# Fitting a minibinder to a KTSC domain-containing protein

The binder covers a surface of the target, a KTSC domain-containing protein from Eubacterium, where strands and loops present aromatic rings, charged side chains and backbone groups open to hydrogen bonding.

Target sequence: MVDICVVKRMLSEKYKIYNDKTKLCITQNIEVEFLENEITIMCWDFEYVYYSFDYRSEKEMFESINSFIETLIDRPVKIKEYYYKNKLYKRTLNQQDDKGVWKKIGSSKRFSIIFKRKNIKMVEKIFKNKKEERYECYIEGKR

Starting binder, 63 residues: MSKRRRIRLDLATIRRILRRRFGPSVNFDEVEVQIQERALPGGRVTIYTFRVKGRRLTLRIEH

Modelled complex:
Amino acid sequence: MVDICVVKRMLSEKYKIYNDKTKLCITQNIEVEFLENEITIMCWDFEYVYYSFDYRSEKEMFESINSFIETLIDRPVKIKEYYYKNKLYKRTLNQQDDKGVWKKIGSSKRFSIIFKRKNIKMVEKIFKNKKEERYECYIEGKR
Amino acid sequence: MSKRRRIRLDLATIRRILRRRFGPSVNFDEVEVQIQERALPGGRVTIYTFRVKGRRLTLRIEH
């Protein structure tokens, strides 16, 4: 049975952040929240939930979480924002691999918007270390 | 040996779940959903996170 407090202590020691709060702020874009049976990584308004019952040991859970956090720190991150009629309806979190290929690692969208593929404006935001870059392009859907 | 029942997440089922958790007056146009896929030692899982007005619901589906 994984003890969340032990995993929190392991992360605190790794990143040299010590507090009694339920959150650790790893970077300005990466926060970790600790609850009784789950740990949530919050990054660029995306949430990645890890459940204590999915792991055999605190070490296994810590390694899974920390491996992901390290990729978020070490690799370029791209946020794609999709607009239909000037309303944001979808966001994707993308991460660049060692070969320079962007891979989608997360997606968030409005629940009731389905099949909106026409007249879409896409905005990209790229985070490399401490920089943000913005690009606009239009994606024409079938009419 | 215990068996797990799979939850089919079609639109009607999701709407029922959201009404149960967020109330019958939940506005589906304001609900956002994030989908997370993870490979675990016990198999693959999909995690759905629904958010509306600062409230959230997470559903975990095993494959």
């Amino acid at each position: 049975m994984v003890d969340i407090c032990v995993v929190k202590r392991m992360l605190s020691e790794k990143y040299k952040i010590y507090n009694d709060k339920t959150k650790l702020c790893i970077t300005q874009n990466i926060e970790v929240e600790f609850l009784e049976n789950e740990i949530t990584i919050m990054c660029w308004d995306f949430e990645y939930v890890y459940y204590s019952f999915d792991y055999r040991s605190e070490k296994e859970m810590f390694e899974s979480i920390n491996s992901f956090i390290e990729t978020l720190i070490d690799r370029p991150v791209k946020i794609k924002e999709y607009y239909y009629k000037n309303k944001l309806y979808k966001r994707t979190l993308n991460q660049q691999d060692d070969k320079g290929v962007w891979k989608k690692i997360g997606s968030s969208k409005r629940f009731s918007i389905i099949f909106k593929r026409k007249n879409i404006k896409m905005v990209e935001k790229i985070f490399k270390n401490k920089k943000e870059e913005r690009y606009e392009c239009y994606i024409e859907g079938k009419r | 040996m215990s068996k797990r029942r799979r939850i089919r997440l079609d639109l009607a089922t999701i709407r029922r779940i959201l009404r149960r958790r967020f109330g019958p007056s939940v506005n589906f146009d304001e609900v956002e959903v994030q989908i997370q896929e993870r490979a675990l030692p016990g198999g693959r899982v999909t995690i759905y996170t629904f958010r509306v007005k600062g409230r959230r619901l997470t559903l975990r589906i095993e494959h």

The binder's first helix and the following loop gather around target Phe111, while its three strands reach the target stretch from Asp45 to Asp54. All structures and changes in binding described here come from computation, not measurement. Each variant is built on the best design so far, called the reference.

## F28L/T58V

Does F28L/T58V weaken or strengthen the binder's grip? It weakens the predicted grip, so the starting design remains the reference. Loop residue 28 still lies against target Phe111, and residue 58, on the third strand, still grazes target Tyr51. The cost may arise elsewhere, since binder Arg56 loses its salt bridge to target Glu47.

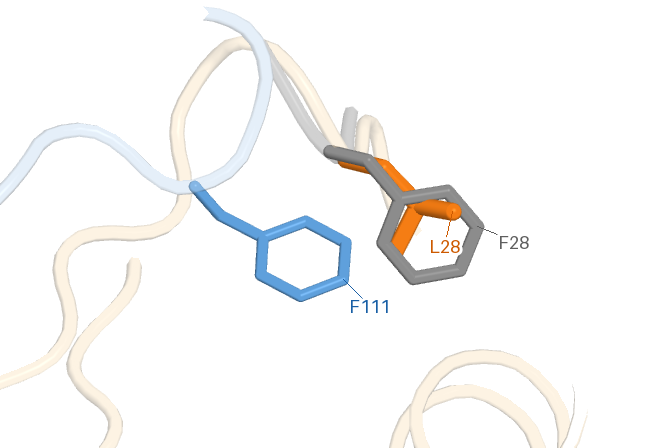
F28L beside target Phe111, with the old side chain gray, the new one orange and the target blue. In every panel, a dashed line is a polar contact in that particular model; the text counts only contacts that most of the models share.

## L18I/R38E

How would L18I/R38E change the interaction? It would weaken it, by prediction. Helix residue 18 keeps touching target Phe111. On the first strand, Arg38 hydrogen-bonds to the backbone of target Val49 and rests on Tyr50, whereas the shorter, acidic glutamate finds no lasting partner.

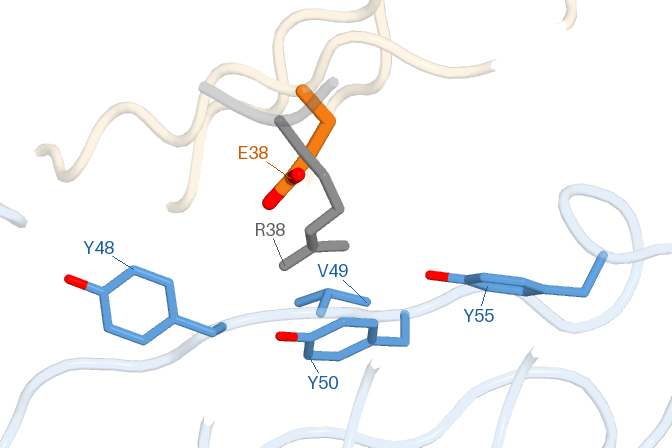
R38E near target Tyr48, Val49 and Tyr50.

## R38F/F50L

Will R38F/F50L let the binder engage more strongly? No, about as strongly in the prediction, though in a different pose. Phe38 trades arginine's contacts for packing against target Phe46, Tyr48 and Gly106, while second-strand residue 50 lets go of target Phe111. Gain and loss may cancel.

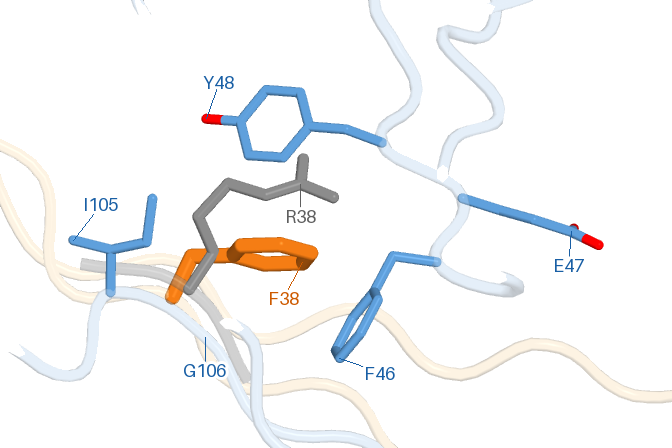
R38F near target Phe46, Tyr48 and Gly106, with the old binder laid onto the new pose.

## E32I/V33S/Q34L

Does E32I/V33S/Q34L loosen or tighten the grip? Neither, the computed grip is essentially unchanged. Along the first strand, Ile32 leans on target Arg110, which glutamate only brushes, and Ser33 preserves the backbone pairing with target Lys109. Leu34 stays against target Phe46 and Ser108 but cannot make glutamine's hydrogen bond to the Glu47 backbone.

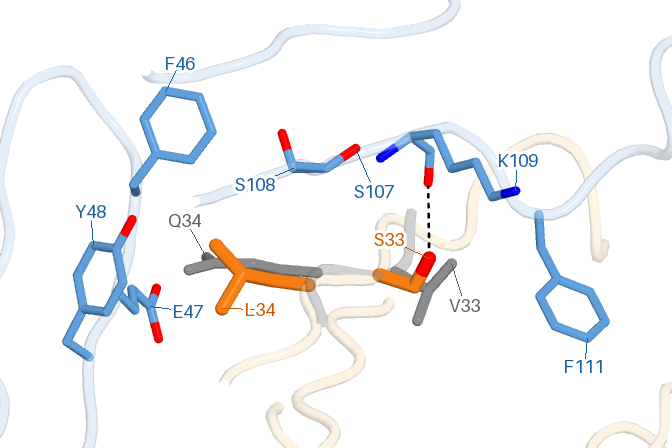
Q34L and V33S near target Phe46, Glu47, Ser108 and Lys109.

## L40T/R51L

What would L40T/R51L do to the interaction? It likely wouldn't change predicted binding. The smaller Thr40, in a loop, retains target Asp54 but loses Tyr55. On the second strand, Leu51 replaces salt bridges to target Asp45 and Glu47 with packing against Glu47. New hydrogen bonds from binder Gln34 may compensate.

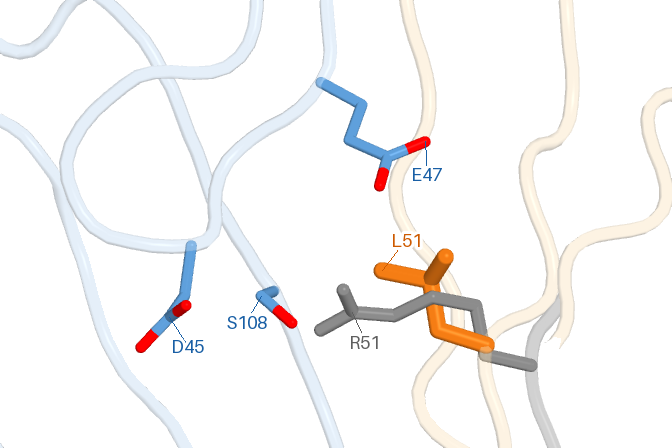
R51L near target Asp45, Glu47 and Ser108.

## V31I/Q34Y

Will V31I/Q34Y make the binder hold more strongly? No, less strongly, as modelled. Loop residue 31 keeps its backbone bond and packing with target Phe111, but Tyr34 drops the hydrogen bond to target Glu47. Leucine drops it too in a neutral variant, so other losses, including binder Arg56's salt bridge, may matter more.

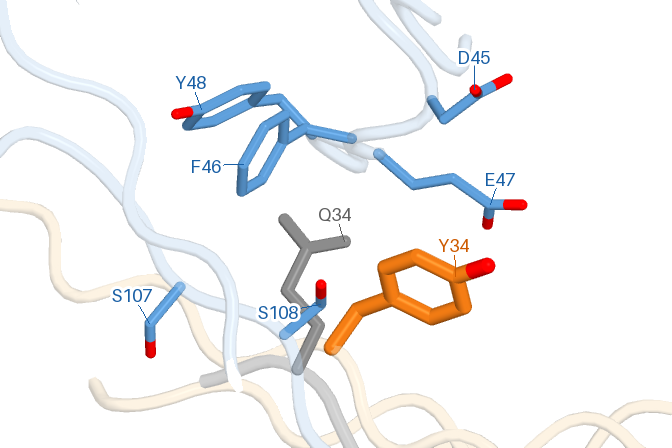
Q34Y near target Phe46, Glu47 and Ser108.

## I14V/L18F/R60L

Is the grip weaker or stronger with I14V/L18F/R60L? It is predicted to be far weaker, and no reliable pose emerges. In the reference, helix residues Ile14 and Leu18 flank target Phe111, while third-strand Arg60 lies against target Tyr51 and Phe53 and pairs with Asp54. Disturbing either patch could be responsible.

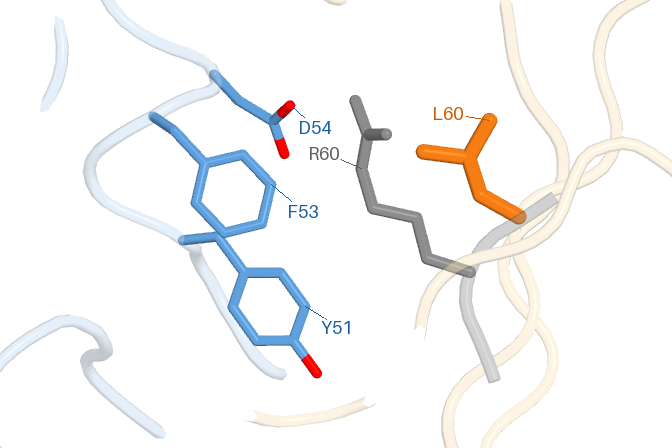
R60L with target Tyr51, Phe53 and Asp54.

## L11M/R15N

How would L11M/R15N affect the interaction? The predicted strength would hardly change. In the helix, methionine takes over leucine's hydrophobic contact with target Phe111, while the shorter Asn15 scarcely reaches the ring. Arginine's packing there appears dispensable.

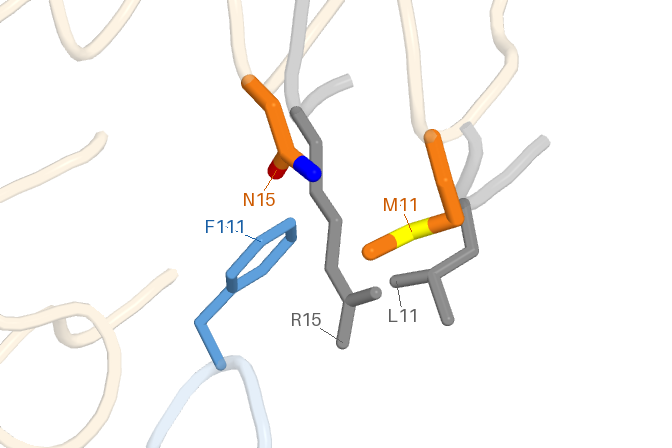
L11M and R15N around target Phe111.

## F28V/R51S

Will F28V/R51S engage the target more strongly? No, the computed binding is weaker. Val28 still meets target Phe111, but Ser51 gives up the salt bridges to target Asp45 and Glu47. Unlike leucine, serine offers no packing in return, which may contribute, as may the smaller side chain at 28.

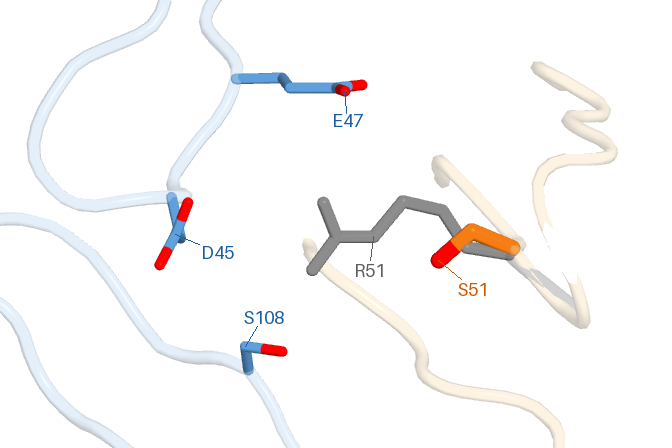
R51S near target Asp45 and Glu47.

## E32W/T49S

Does E32W/T49S weaken or strengthen the grip? It strengthens the predicted grip, and this variant becomes the reference. Where Glu32 only skims the surface, Trp32 spreads across target Leu88, Tyr89, Lys90 and Ser108 through Arg110. Second-strand residue 49 remains at the fringe of target Glu47. The broad ring plausibly suits the long carbon stems of lysine and arginine, although neither substitution is tested alone.

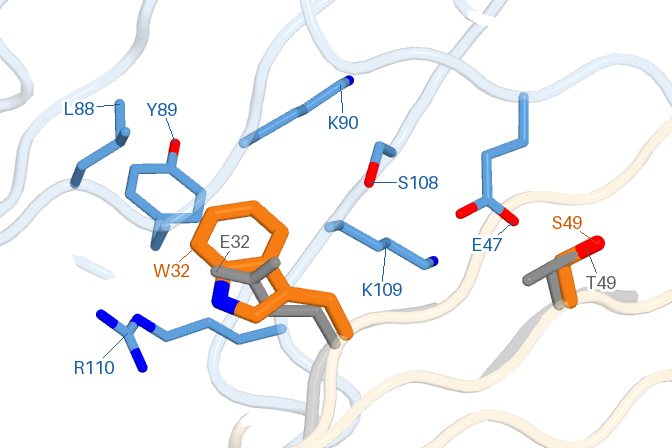
E32W and T49S with target Glu47, Leu88 to Lys90 and Ser108 to Arg110.

## R15E/T58H

How would R15E/T58H change the interaction? It is expected to stay about the same. Glu15 rests against target Phe111 as arginine does. His58 reaches target Glu47 and Val49, where threonine only grazes Tyr51, but binder Gln34 loses packing with target Glu47. Extra contact need not mean better predicted binding.

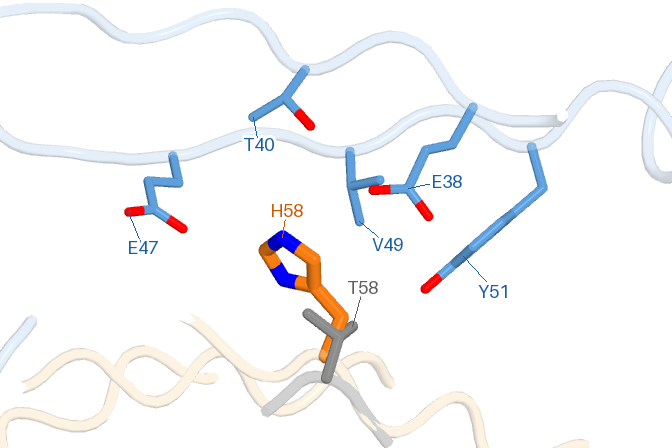
T58H near target Glu47, Val49 and Tyr51.

## F28W/R38P

Will F28W/R38P bind the target more strongly? No, about as strongly, by prediction. Trp28 stays on target Phe111 and adds a backbone hydrogen bond to Ser112, while Pro38 abandons target Val49 and Tyr50. A new salt bridge from binder Glu30 to target Arg110 may help offset that.

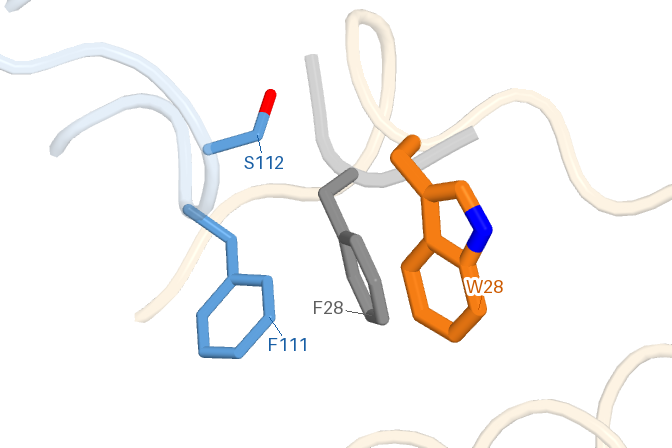
F28W beside target Phe111 and Ser112.

## L11P/F28L/T58H

Does L11P/F28L/T58H loosen or tighten the grip? It tightens the modelled grip, and all three substitutions enter the reference. Pro11 largely withdraws from target Phe111, Leu28 maintains contact with it, and His58 again reaches target Glu47 and Val49. The contacts do not explain the gain well: proline usually strains a helix, and the other substitutions each appear earlier in variants that bring no improvement.

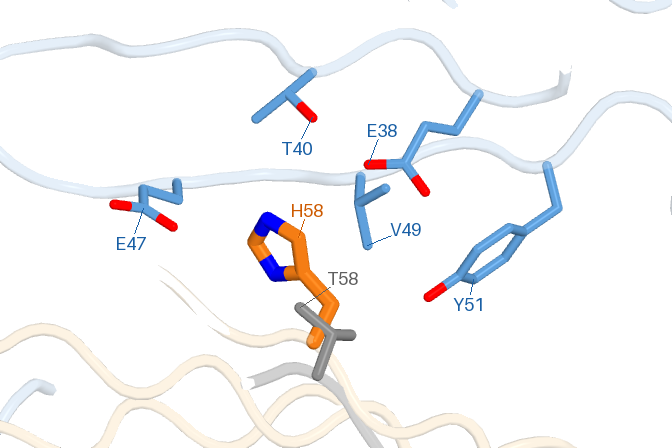
T58H with target Thr40, Glu47 and Val49.

## D29K/R38L/I47W

What would D29K/R38L/I47W do to the interaction? It would weaken predicted binding. Loop residue 29 keeps its backbone bond to target Arg110 but loses the hydrogen bond to Ser112, and its new positive charge may sit poorly near that arginine. Leu38 gives up its predecessor's hold on target Val49 and Tyr50. On the second strand, Trp47 adds target Tyr51 to the existing Val49 contact, apparently too little to compensate.

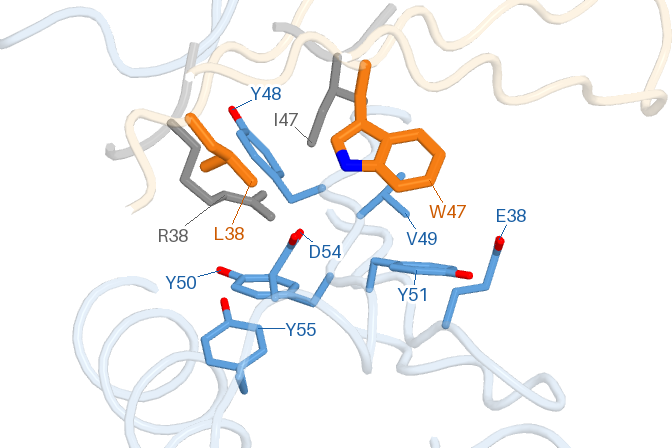
I47W and R38L near target Val49, Tyr50 and Tyr51.

## R38L/I47V

Will R38L/I47V let the binder engage more strongly? No, the computed strength is similar. Leu38 has no lasting contact, and Val47 meets target Val49 as isoleucine does. Arg38 thus looks dispensable, pointing to D29K or I47W as the likelier burden in the previous variant.

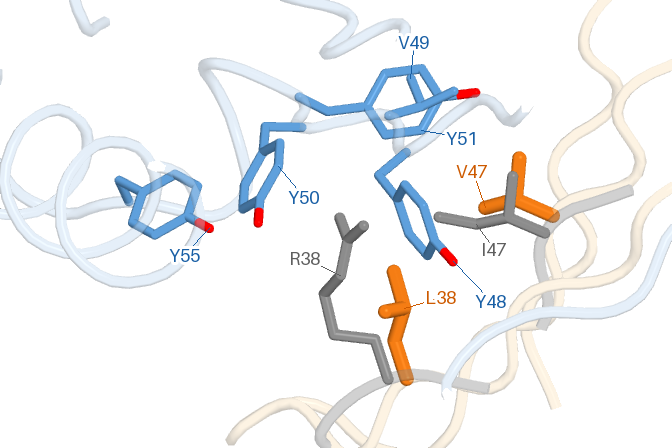
R38L and I47V near target Tyr48 to Tyr51.

## L28G/V31E/L40H

Is the grip weaker or stronger with L28G/V31E/L40H? Far weaker, in the prediction. Gly28 gains backbone bonding to target Ser112 but has no side chain to cover Phe111. Glu31 loses valine's packing and backbone bond with target Phe111, and His40 leaves target Asp54. Stripping hydrophobic cover from the ring while placing a charge nearby is a plausible cause.

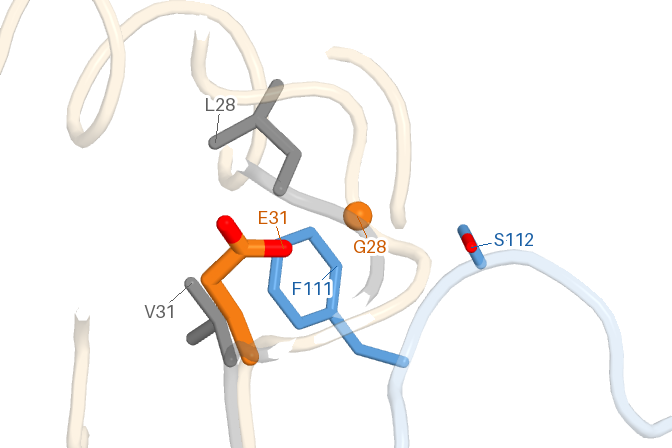
V31E and L28G beside target Phe111 and Ser112.

## P11V/V33R

How would P11V/V33R change the interaction? It would greatly weaken predicted binding, leaving no dependable pose. In the reference, Pro11 hardly reaches target Phe111, whereas Val33 presses against it and pairs with the backbone of target Lys109. Small serine is tolerated at 33 earlier, so arginine's bulk or charge may be the trouble, though Val11 cannot be ruled out.

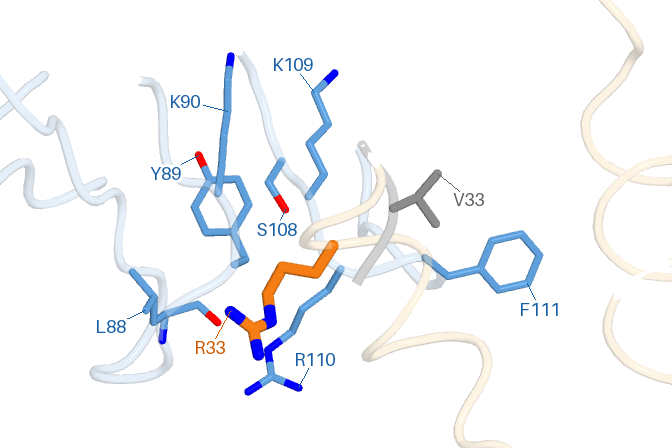
V33R near target Lys109, Arg110 and Phe111, with the variant laid onto the earlier design's pose.

## A39D/R56I

Will A39D/R56I let the binder engage more strongly? Yes, more strongly by prediction, and it becomes the reference. First-strand residue 39 makes no lasting contact before or after. On the third strand, Ile56 gives up the salt bridge to target Glu47 but still lies against it and adds Met42, a natural partner for a hydrophobic side chain. Binder His58 trades packing with target Glu47 for a hydrogen bond to Thr40. These contacts may explain the gain, though Asp39 could contribute indirectly.

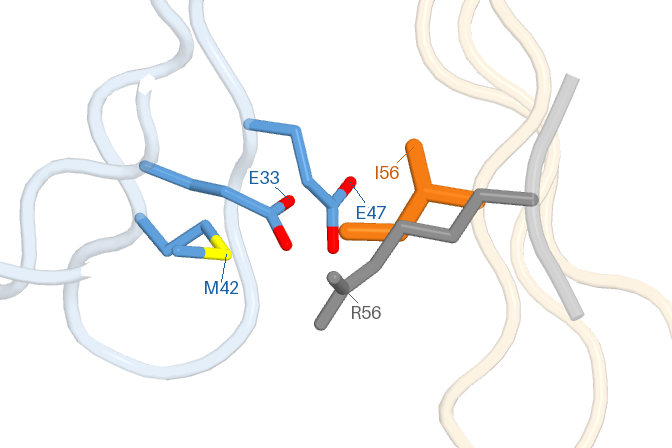
R56I near target Glu33, Met42 and Glu47.

## What this target wants from a binder

The best design carries L11P/F28L/E32W/A39D/T49S/R56I/T58H and is predicted to bind far better than the start.

Final sequence: MSKRRRIRLDPATIRRILRRRFGPSVNLDEVWVQIQERDLPGGRVTIYSFRVKGRILHLRIEH

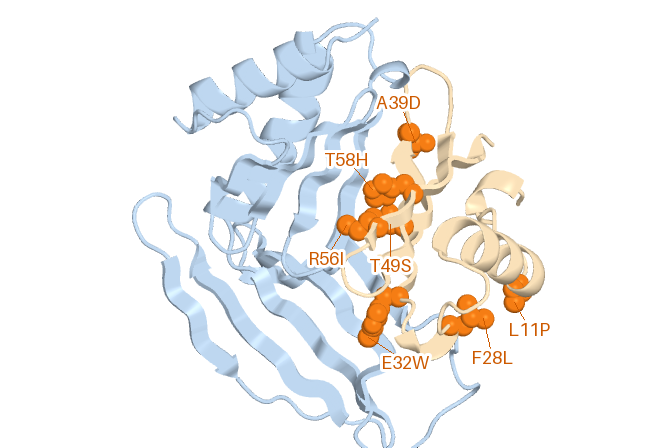
The final complex, with the target pale blue, the binder pale orange and side chains that differ from the start as orange spheres.

The predictions favor hydrophobic cover for target Phe111 from binder positions 14, 28, 31 and 33, with backbone hydrogen bonds from 29, 31 and 33 to target Lys109 through Phe111. Beside these, they favor a broad aromatic ring at 32.

Across the rest of the site, the favored binder places hydrophobic Ile56 against target Met42, hydrogen-bonding His58 by target Thr40, and Gln34 and Gln36 along the target backbone. Its Arg51 and Arg60 pair with target Glu47 and Asp54, respectively. Binder positions 15 and 38 accept several kinds of side chain.

Because substitutions come in groups, the cautions are inferences. The predictions argue against charge at 31 or 33, glycine at 28, lysine at 29, tyrosine at 34, serine at 51, and removing Arg60 while reshaping the helix around target Phe111.